# Reading an antibody interface on isopropylmalate synthase

The target is isopropylmalate synthase from an unclassified Solibacillus, possibly just one domain of the protein. The modelled site is a patch of helices and loops, joined by a segment near the N-terminus.

Target sequence: MKGLHVMNKLEWFENFQSMDDRALQKFAKKEDLKFSIEEIQQLRLIFQNASLTWLFSGIPAAELKKAESLIGEKRLKKLRKIIGV

Starting antibody Fv: VH: EVQLLESGGGLVQPGGSLRLSCAASGFTISDFVMSWVRQAPGKGLEWVSSIFMGSGRTYYADSVKGRFTISRDNSKNTLYLQMNSLRAEDTAVYYCARHMNYSDDPELSDSVWGQGTTVTVSS VL: QAVLTQPASLSASPGASASLTCTLRSGVSDLKDDVYWYQQKPGSPPQYLLRYNSDSDKQQGSGVPSRFSGSKDASANAGILLISGLQSEDEADYYCMIVLDLSQVFGGGTKLTVL

The predicted pose of the binder on its target:
Amino acid sequence: MKGLHVMNKLEWFENFQSMDDRALQKFAKKEDLKFSIEEIQQLRLIFQNASLTWLFSGIPAAELKKAESLIGEKRLKKLRKIIGV
Amino acid sequence: EVQLLESGGGLVQPGGSLRLSCAASGFTISDFVMSWVRQAPGKGLEWVSSIFMGSGRTYYADSVKGRFTISRDNSKNTLYLQMNSLRAEDTAVYYCARHMNYSDDPELSDSVWGQGTTVTVSS
Amino acid sequence: QAVLTQPASLSASPGASASLTCTLRSGVSDLKDDVYWYQQKPGSPPQYLLRYNSDSDKQQGSGVPSRFSGSKDASANAGILLISGLQSEDEADYYCMIVLDLSQVFGGGTKLTVL
């Protein structure tokens, strides 16, 4: 199983799009990020329009604010570091 | 205020090497995708290479792959382009560019370009 | 065959509008993401103008006049830069750019002349 730092951004992006909620929760917990299944489902909705341009330009401000409201500043900062956006 | 300043251009013979630098101020380069873009005399813009925010993954145009290496030194807030095995077709003005960001802060949202540094590859 | 095609030149009168096209070659992909636009005057570096994906997903560069705007023509697979109320200082080269996979691709540029 590859860690985040060994996958390229395109391969990593596609992997997360294909994982189910439990798999994502387990993966995040392995990275010391705890999310409820409800939080995972809401993050998917917030990020549903994600594209490869987000790898270039970061998370749009509107989606970033929604994510911070959902999971808090501390978890959001750690999530952003892990996914590289 | 955000600025990018390239240096290290010059006249070099085919097969030679040159290292370009781009000093950034007013922002942290590891927070952005940073790129080198070149423009041959009388020609359009051509993307050369990018280094991505965070982990610093790098990508290259096919025309320079294996000869050029993009890198950065976060402690000096400086981007580099190591150019090896230079060819006449590498003759261009080389621009350092910060890609735009979806930030609400106008100082962080705009794409920013340096003034460029000239590389001439000639016998 | 170019990935992004721009007409080499375009002329328009002061006060008129100019529509600059940036066509993505149909065999490559549909133009579904950001189109970036840059202005370059002689002897100067390019300057960022704006990004356009859709009317609800766009961004004007800081200090760029509102007479510059972006759009897309989906049937032509093209991005469009519209410059209304043309002024003499708008005479410049204009480049479009897209992100394709993990690379950046520039159009060949359009020289706009204001006569």

Everything said here about binding, from contacts to outcomes, comes from computed structures and not from measurement.

Antibody residues carry H: for the heavy chain or L: for the light, numbered sequentially along each chain. Target residues, such as K9 or F56, have no prefix. Each mutant is built on and compared with the template, the best design so far.

## The CDR-H2 and CDR-L2 loops

What does F to I at position H:52 do?

Prediction: Computed binding goes down, and the template stays. H:F52 rests against K9, L55 and F56, whereas the mutant cannot be placed reliably. A branched isoleucine may be unable to cover the surface that the flat ring spans.

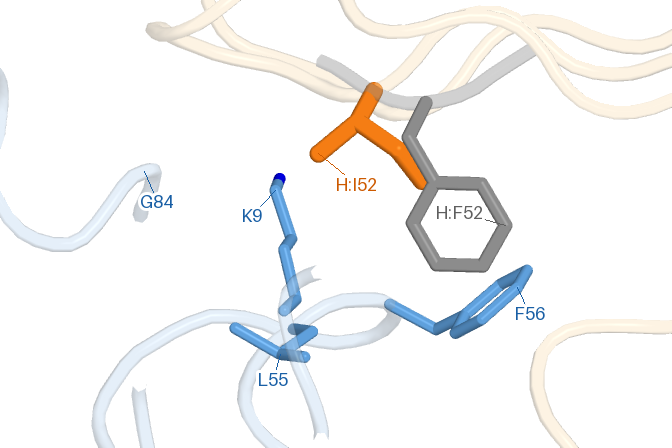
F to I at H:52, with the old side chain gray, the new one orange, and target residues K9, L55, F56 and G84 blue. Dashes in these pictures mark polar contacts in a single prediction; some don't hold up in repeat predictions, and the text doesn't count them.

How about N to K at position L:53?

Prediction: The mutation is predicted to be strongly beneficial and enters the template. The asparagine has no stable target contact, and the lysine only grazes N49. Elsewhere, hydrogen bonds appear from the H:M100 backbone to S57 and from L:D33 to S51. So faint a direct contact hardly explains the gain, which may be indirect.

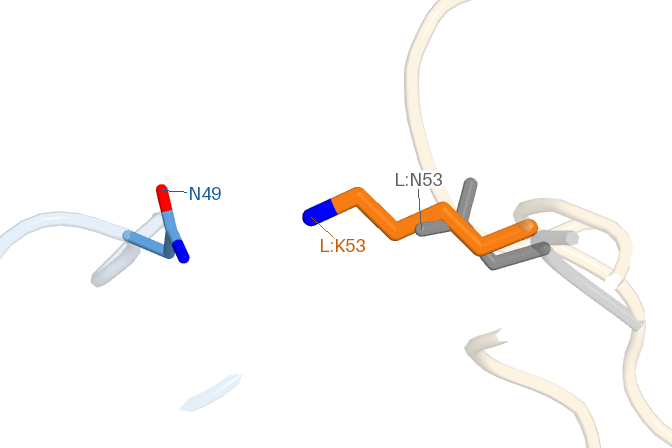
N to K at L:53, beside target N49.

What follows from S to D at position H:55?

Prediction: Computed binding goes up, making this the new template. Where serine makes no lasting contact, aspartate just reaches K9, and its negative charge plausibly suits that lysine. L:D101 also gains packing against L10, and L:L102 against K9.

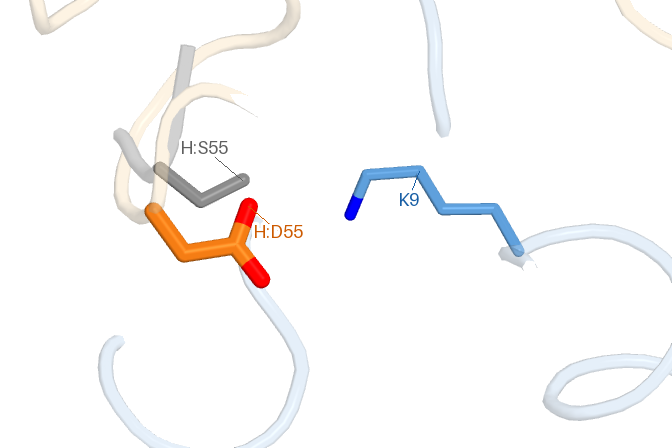
S to D at H:55, beside target K9.

## Around target T53

What happens with Y to S at position H:102?

Prediction: This mutant is far less likely to bind, by the model, and is set aside. The tyrosine hydrogen-bonds to T53, lies against T53, W54, S57, I59 and P60, and pairs backbone to backbone with S57. Serine yields no dependable pose, probably because it is too small to replace that broad packing.

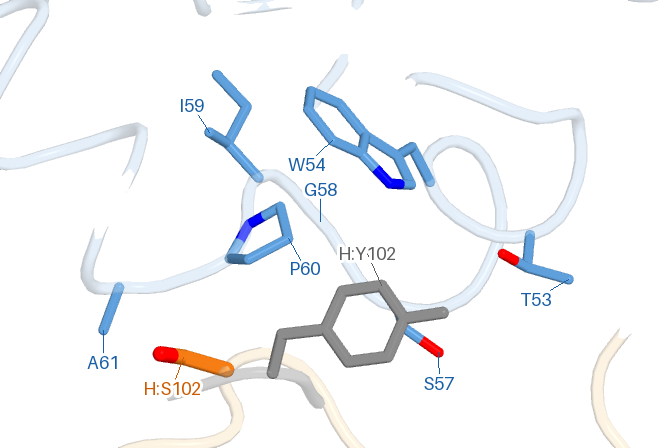
Y to S at H:102, with the mutant laid onto the template's pose near target T53, W54, S57, I59 and P60.

And D to T at position L:34?

Prediction: Computed binding falls sharply, so aspartate stays. L:D34 packs against T53, which threonine scarcely reaches. CDR-H3 suffers too: H:H99 loses its packing with S57, H:N101 its hydrogen bond to the S57 backbone, and H:D104 its packing with A61. The aspartate may help seat the neighbouring loop.

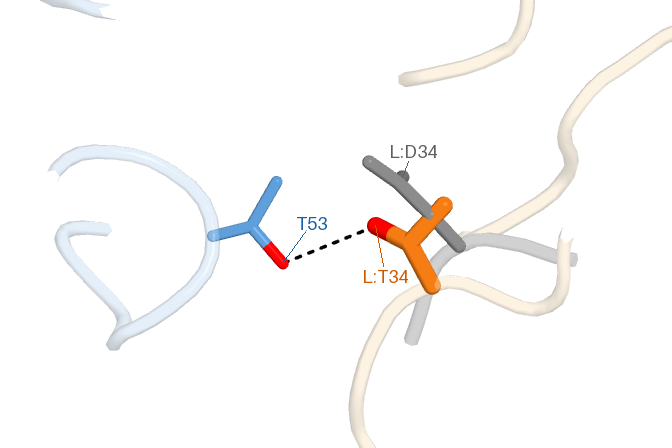
D to T at L:34, beside target T53.

## Facing target F56, K9 and L10

What if V to L at position H:33 comes with R to E at position H:57?

Prediction: The pair is predicted to be beneficial, and both mutations carry forward. Leucine keeps valine's contact with F56. Glutamate gives up arginine's hydrogen bonds to the L4 and M7 backbone but still lies against K9, while H:M53 gains packing with S57 and G58. Fuller hydrophobic packing or a better charge match with K9 could be responsible, but neither mutation is tested alone.

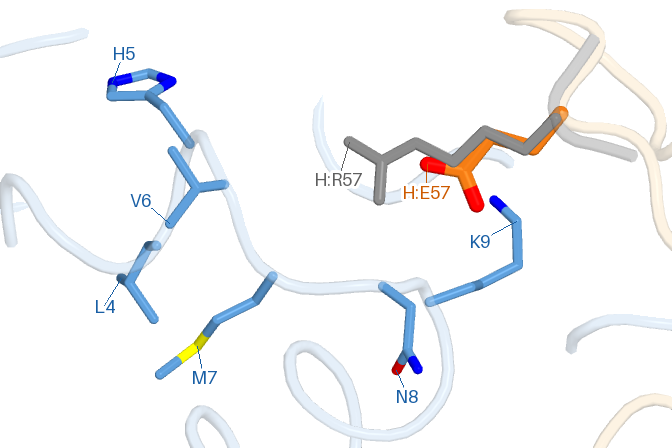
R to E at H:57, alongside target residues L4 through K9.

Does D to E at position L:101 change anything?

Prediction: It is predicted to be neutral, and the template keeps aspartate. Both acids rest against L10, so the extra methylene seems to add little.

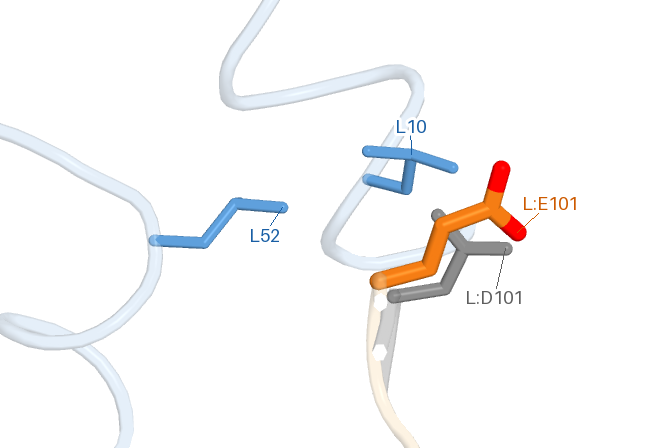
D to E at L:101, with target L10 and L52.

## CDR-L1 and the heavy-chain loops

How does D to H at position L:34 fare?

Prediction: By the model, binding becomes much less likely, and the mutant is dropped. Histidine still packs against T53, H:E57 gains a salt bridge with K9, and L:D33 a hydrogen bond to T53. However, H:Y59 loses its bond to the K9 backbone, and H:H99 and H:N101 lose the same S57 contacts as with threonine. Touching T53 is apparently not enough.

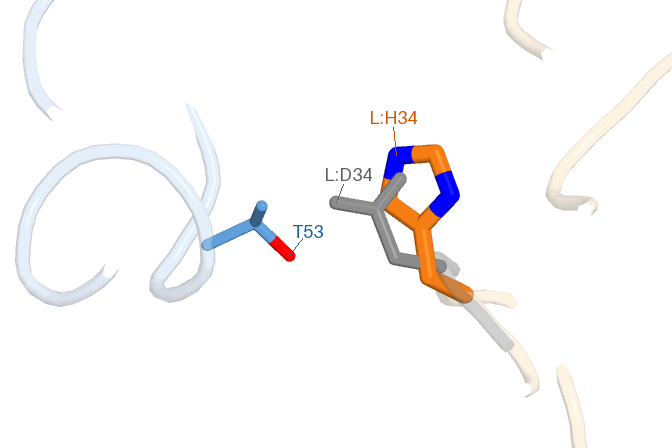
D to H at L:34, beside target T53.

What about Y to G at position H:102 together with D to S at position L:34?

Prediction: The combination is predicted to be strongly deleterious and is not kept. Of the tyrosine's contacts, glycine retains only the backbone bond with A61. L:S34 keeps the T53 packing and adds hydrogen bonding there, but H:H99 loses its bond to S57. Either mutation could account for the drop.

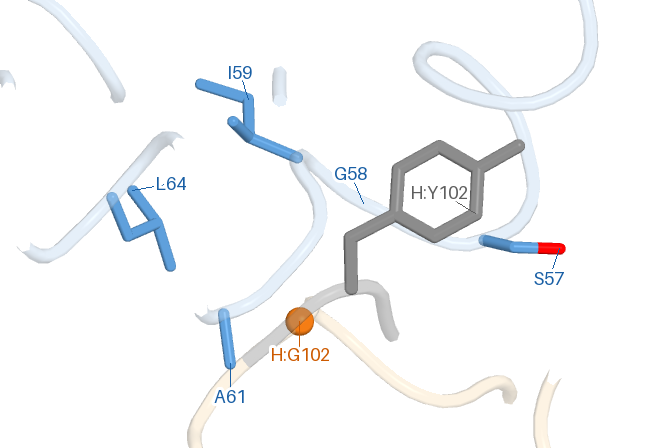
Y to G at H:102, with the template laid onto the mutant's pose near target S57, G58, I59 and A61.

What comes of D to Y at position H:55 plus Y to S at position H:102?

Prediction: Computed binding drops steeply, leaving the template unchanged. The antibody shifts on the target. Position H:55 trades the template's salt bridge with K9 for packing against target H5 and a hydrogen bond to E31. H:S102 meets G58, I59 and R80 in place of the tyrosine's partners. These new contacts seem a poor exchange, though the two effects cannot be separated.

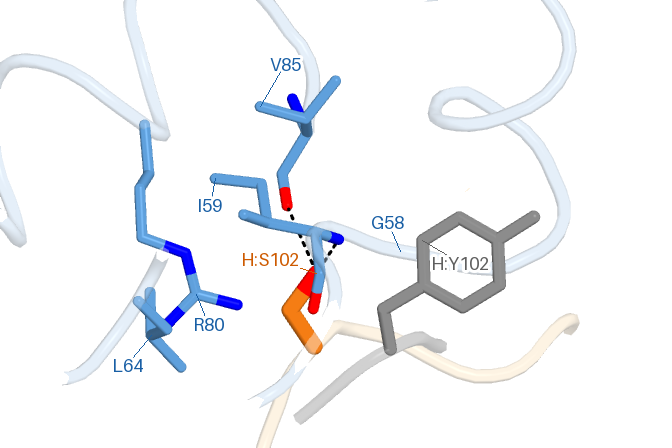
Y to S at H:102, with the template laid onto the mutant's pose near target G58, I59 and R80.

## Along target T53 to P60

What is the effect of V to Y at position L:99?

Prediction: It is predicted to be highly deleterious, so valine remains. Both side chains contact F56, and H:M53 and L:L102 now do too. Yet the hydrogen bonds from H:M100 to S57 and L:D33 to S51 disappear, as does the packing of L:L102 against K9. The bulky ring may crowd its neighbours out of place.

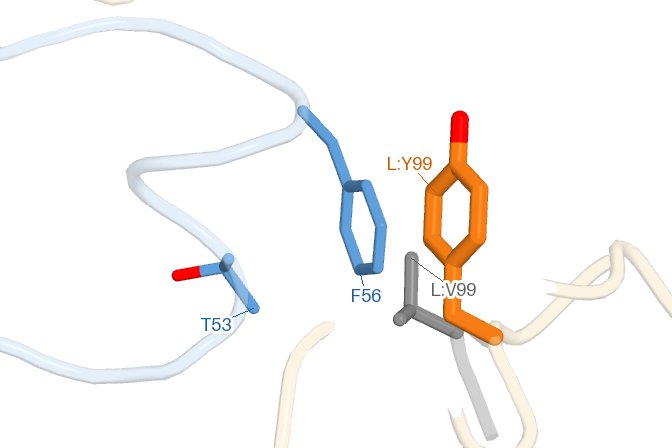
V to Y at L:99, with target T53 and F56.

How do Y to F at position H:102 and K to Q at position L:53 work together?

Prediction: The mutant is less likely to bind, by the model, and neither mutation is retained. Phenylalanine preserves the ring's packing but loses the hydrogen bond to T53 and the backbone bond with A61. Glutamine loses lysine's glancing contact with N49, and H:H99 lets go of S57. The cost cannot be assigned from this pair alone.

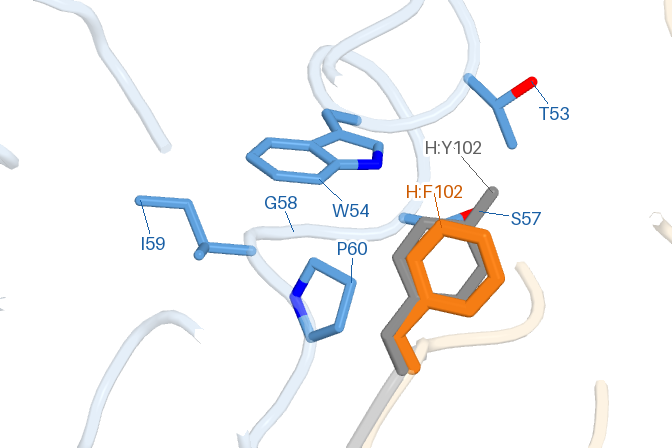
Y to F at H:102, among target T53, W54, S57 and P60.

What does D to S at position L:34 do by itself?

Prediction: Computed binding goes far down, and aspartate again stays. Serine hydrogen-bonds to T53, and L:D33 and L:R51 gain contacts nearby. Across the interface, though, K9 loses its salt bridge with H:D55 and its backbone bond with H:Y59. The local gains appear to come at the heavy chain's expense.

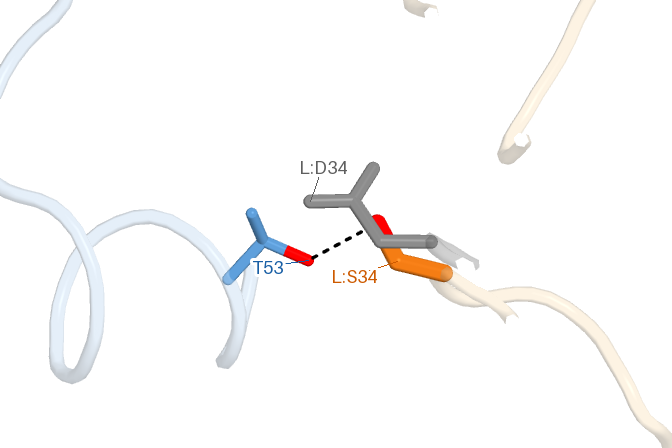
D to S at L:34, beside target T53.

And H to F at position H:99 with D to F at position L:34?

Prediction: This pair is predicted to be deleterious and is left behind. H:F99 still meets F56 but loses histidine's packing and hydrogen bond with S57, a bond its nonpolar ring cannot make. L:F34 maintains the T53 contact. L:R51 gains a bond to S57, while the H:D55 salt bridge with K9 breaks. Each mutation's share is unknown.

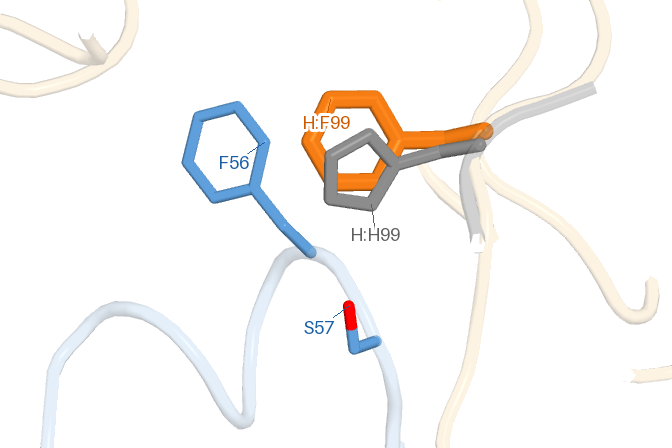
H to F at H:99, with target F56 and S57.

What about Y to F at position H:102 alone?

Prediction: Computed binding goes down, and tyrosine is retained. Phenylalanine lies against W54, S57, I59 and P60 and keeps the backbone bond with S57, but contact with T53 and the backbone bond with A61 are gone. This suggests that the hydroxyl matters even when the ring is preserved.

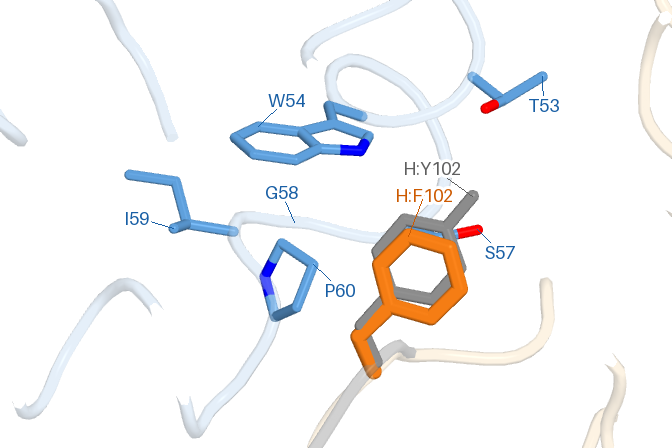
Y to F at H:102, with target T53, W54, S57, I59 and P60.

## The whole interface

The best design in the series combines N to K at L:53, S to D at H:55, V to L at H:33 and R to E at H:57. By the model, it is far more likely to bind than the start, and its interface is confidently predicted.

Final sequences: VH: EVQLLESGGGLVQPGGSLRLSCAASGFTISDFLMSWVRQAPGKGLEWVSSIFMGDGETYYADSVKGRFTISRDNSKNTLYLQMNSLRAEDTAVYYCARHMNYSDDPELSDSVWGQGTTVTVSS VL: QAVLTQPASLSASPGASASLTCTLRSGVSDLKDDVYWYQQKPGSPPQYLLRYKSDSDKQQGSGVPSRFSGSKDASANAGILLISGLQSEDEADYYCMIVLDLSQVFGGGTKLTVL

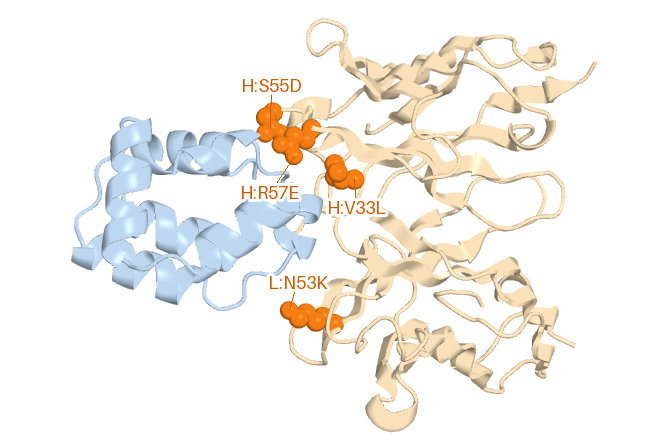
The final complex, with the target pale blue, the antibody pale orange, and side chains that differ from the start as orange spheres.

The predictions favor a binder that covers the target from T53 to A61 with both packing and hydrogen bonds. Tyrosine at H:102 supplies both, and H:H99, H:M100 and H:N101 bond to S57. Target F56 appears to want hydrophobic neighbours of suitable size: an aromatic ring at H:52, an aliphatic residue at H:33 and a compact valine at L:99.

Near K9, the predictions favor acidic side chains, at H:55 and possibly H:57, while either acid serves at L:101. They also favor lysine at L:53 and aspartate at L:34, although direct contacts explain neither preference well.

The changes to avoid, by the model, are shrinking H:Y102 or removing its hydroxyl, swapping the H:F52 ring for isoleucine, putting a bulky ring at L:99, and replacing L:D34, even when the replacement makes a new hydrogen bond.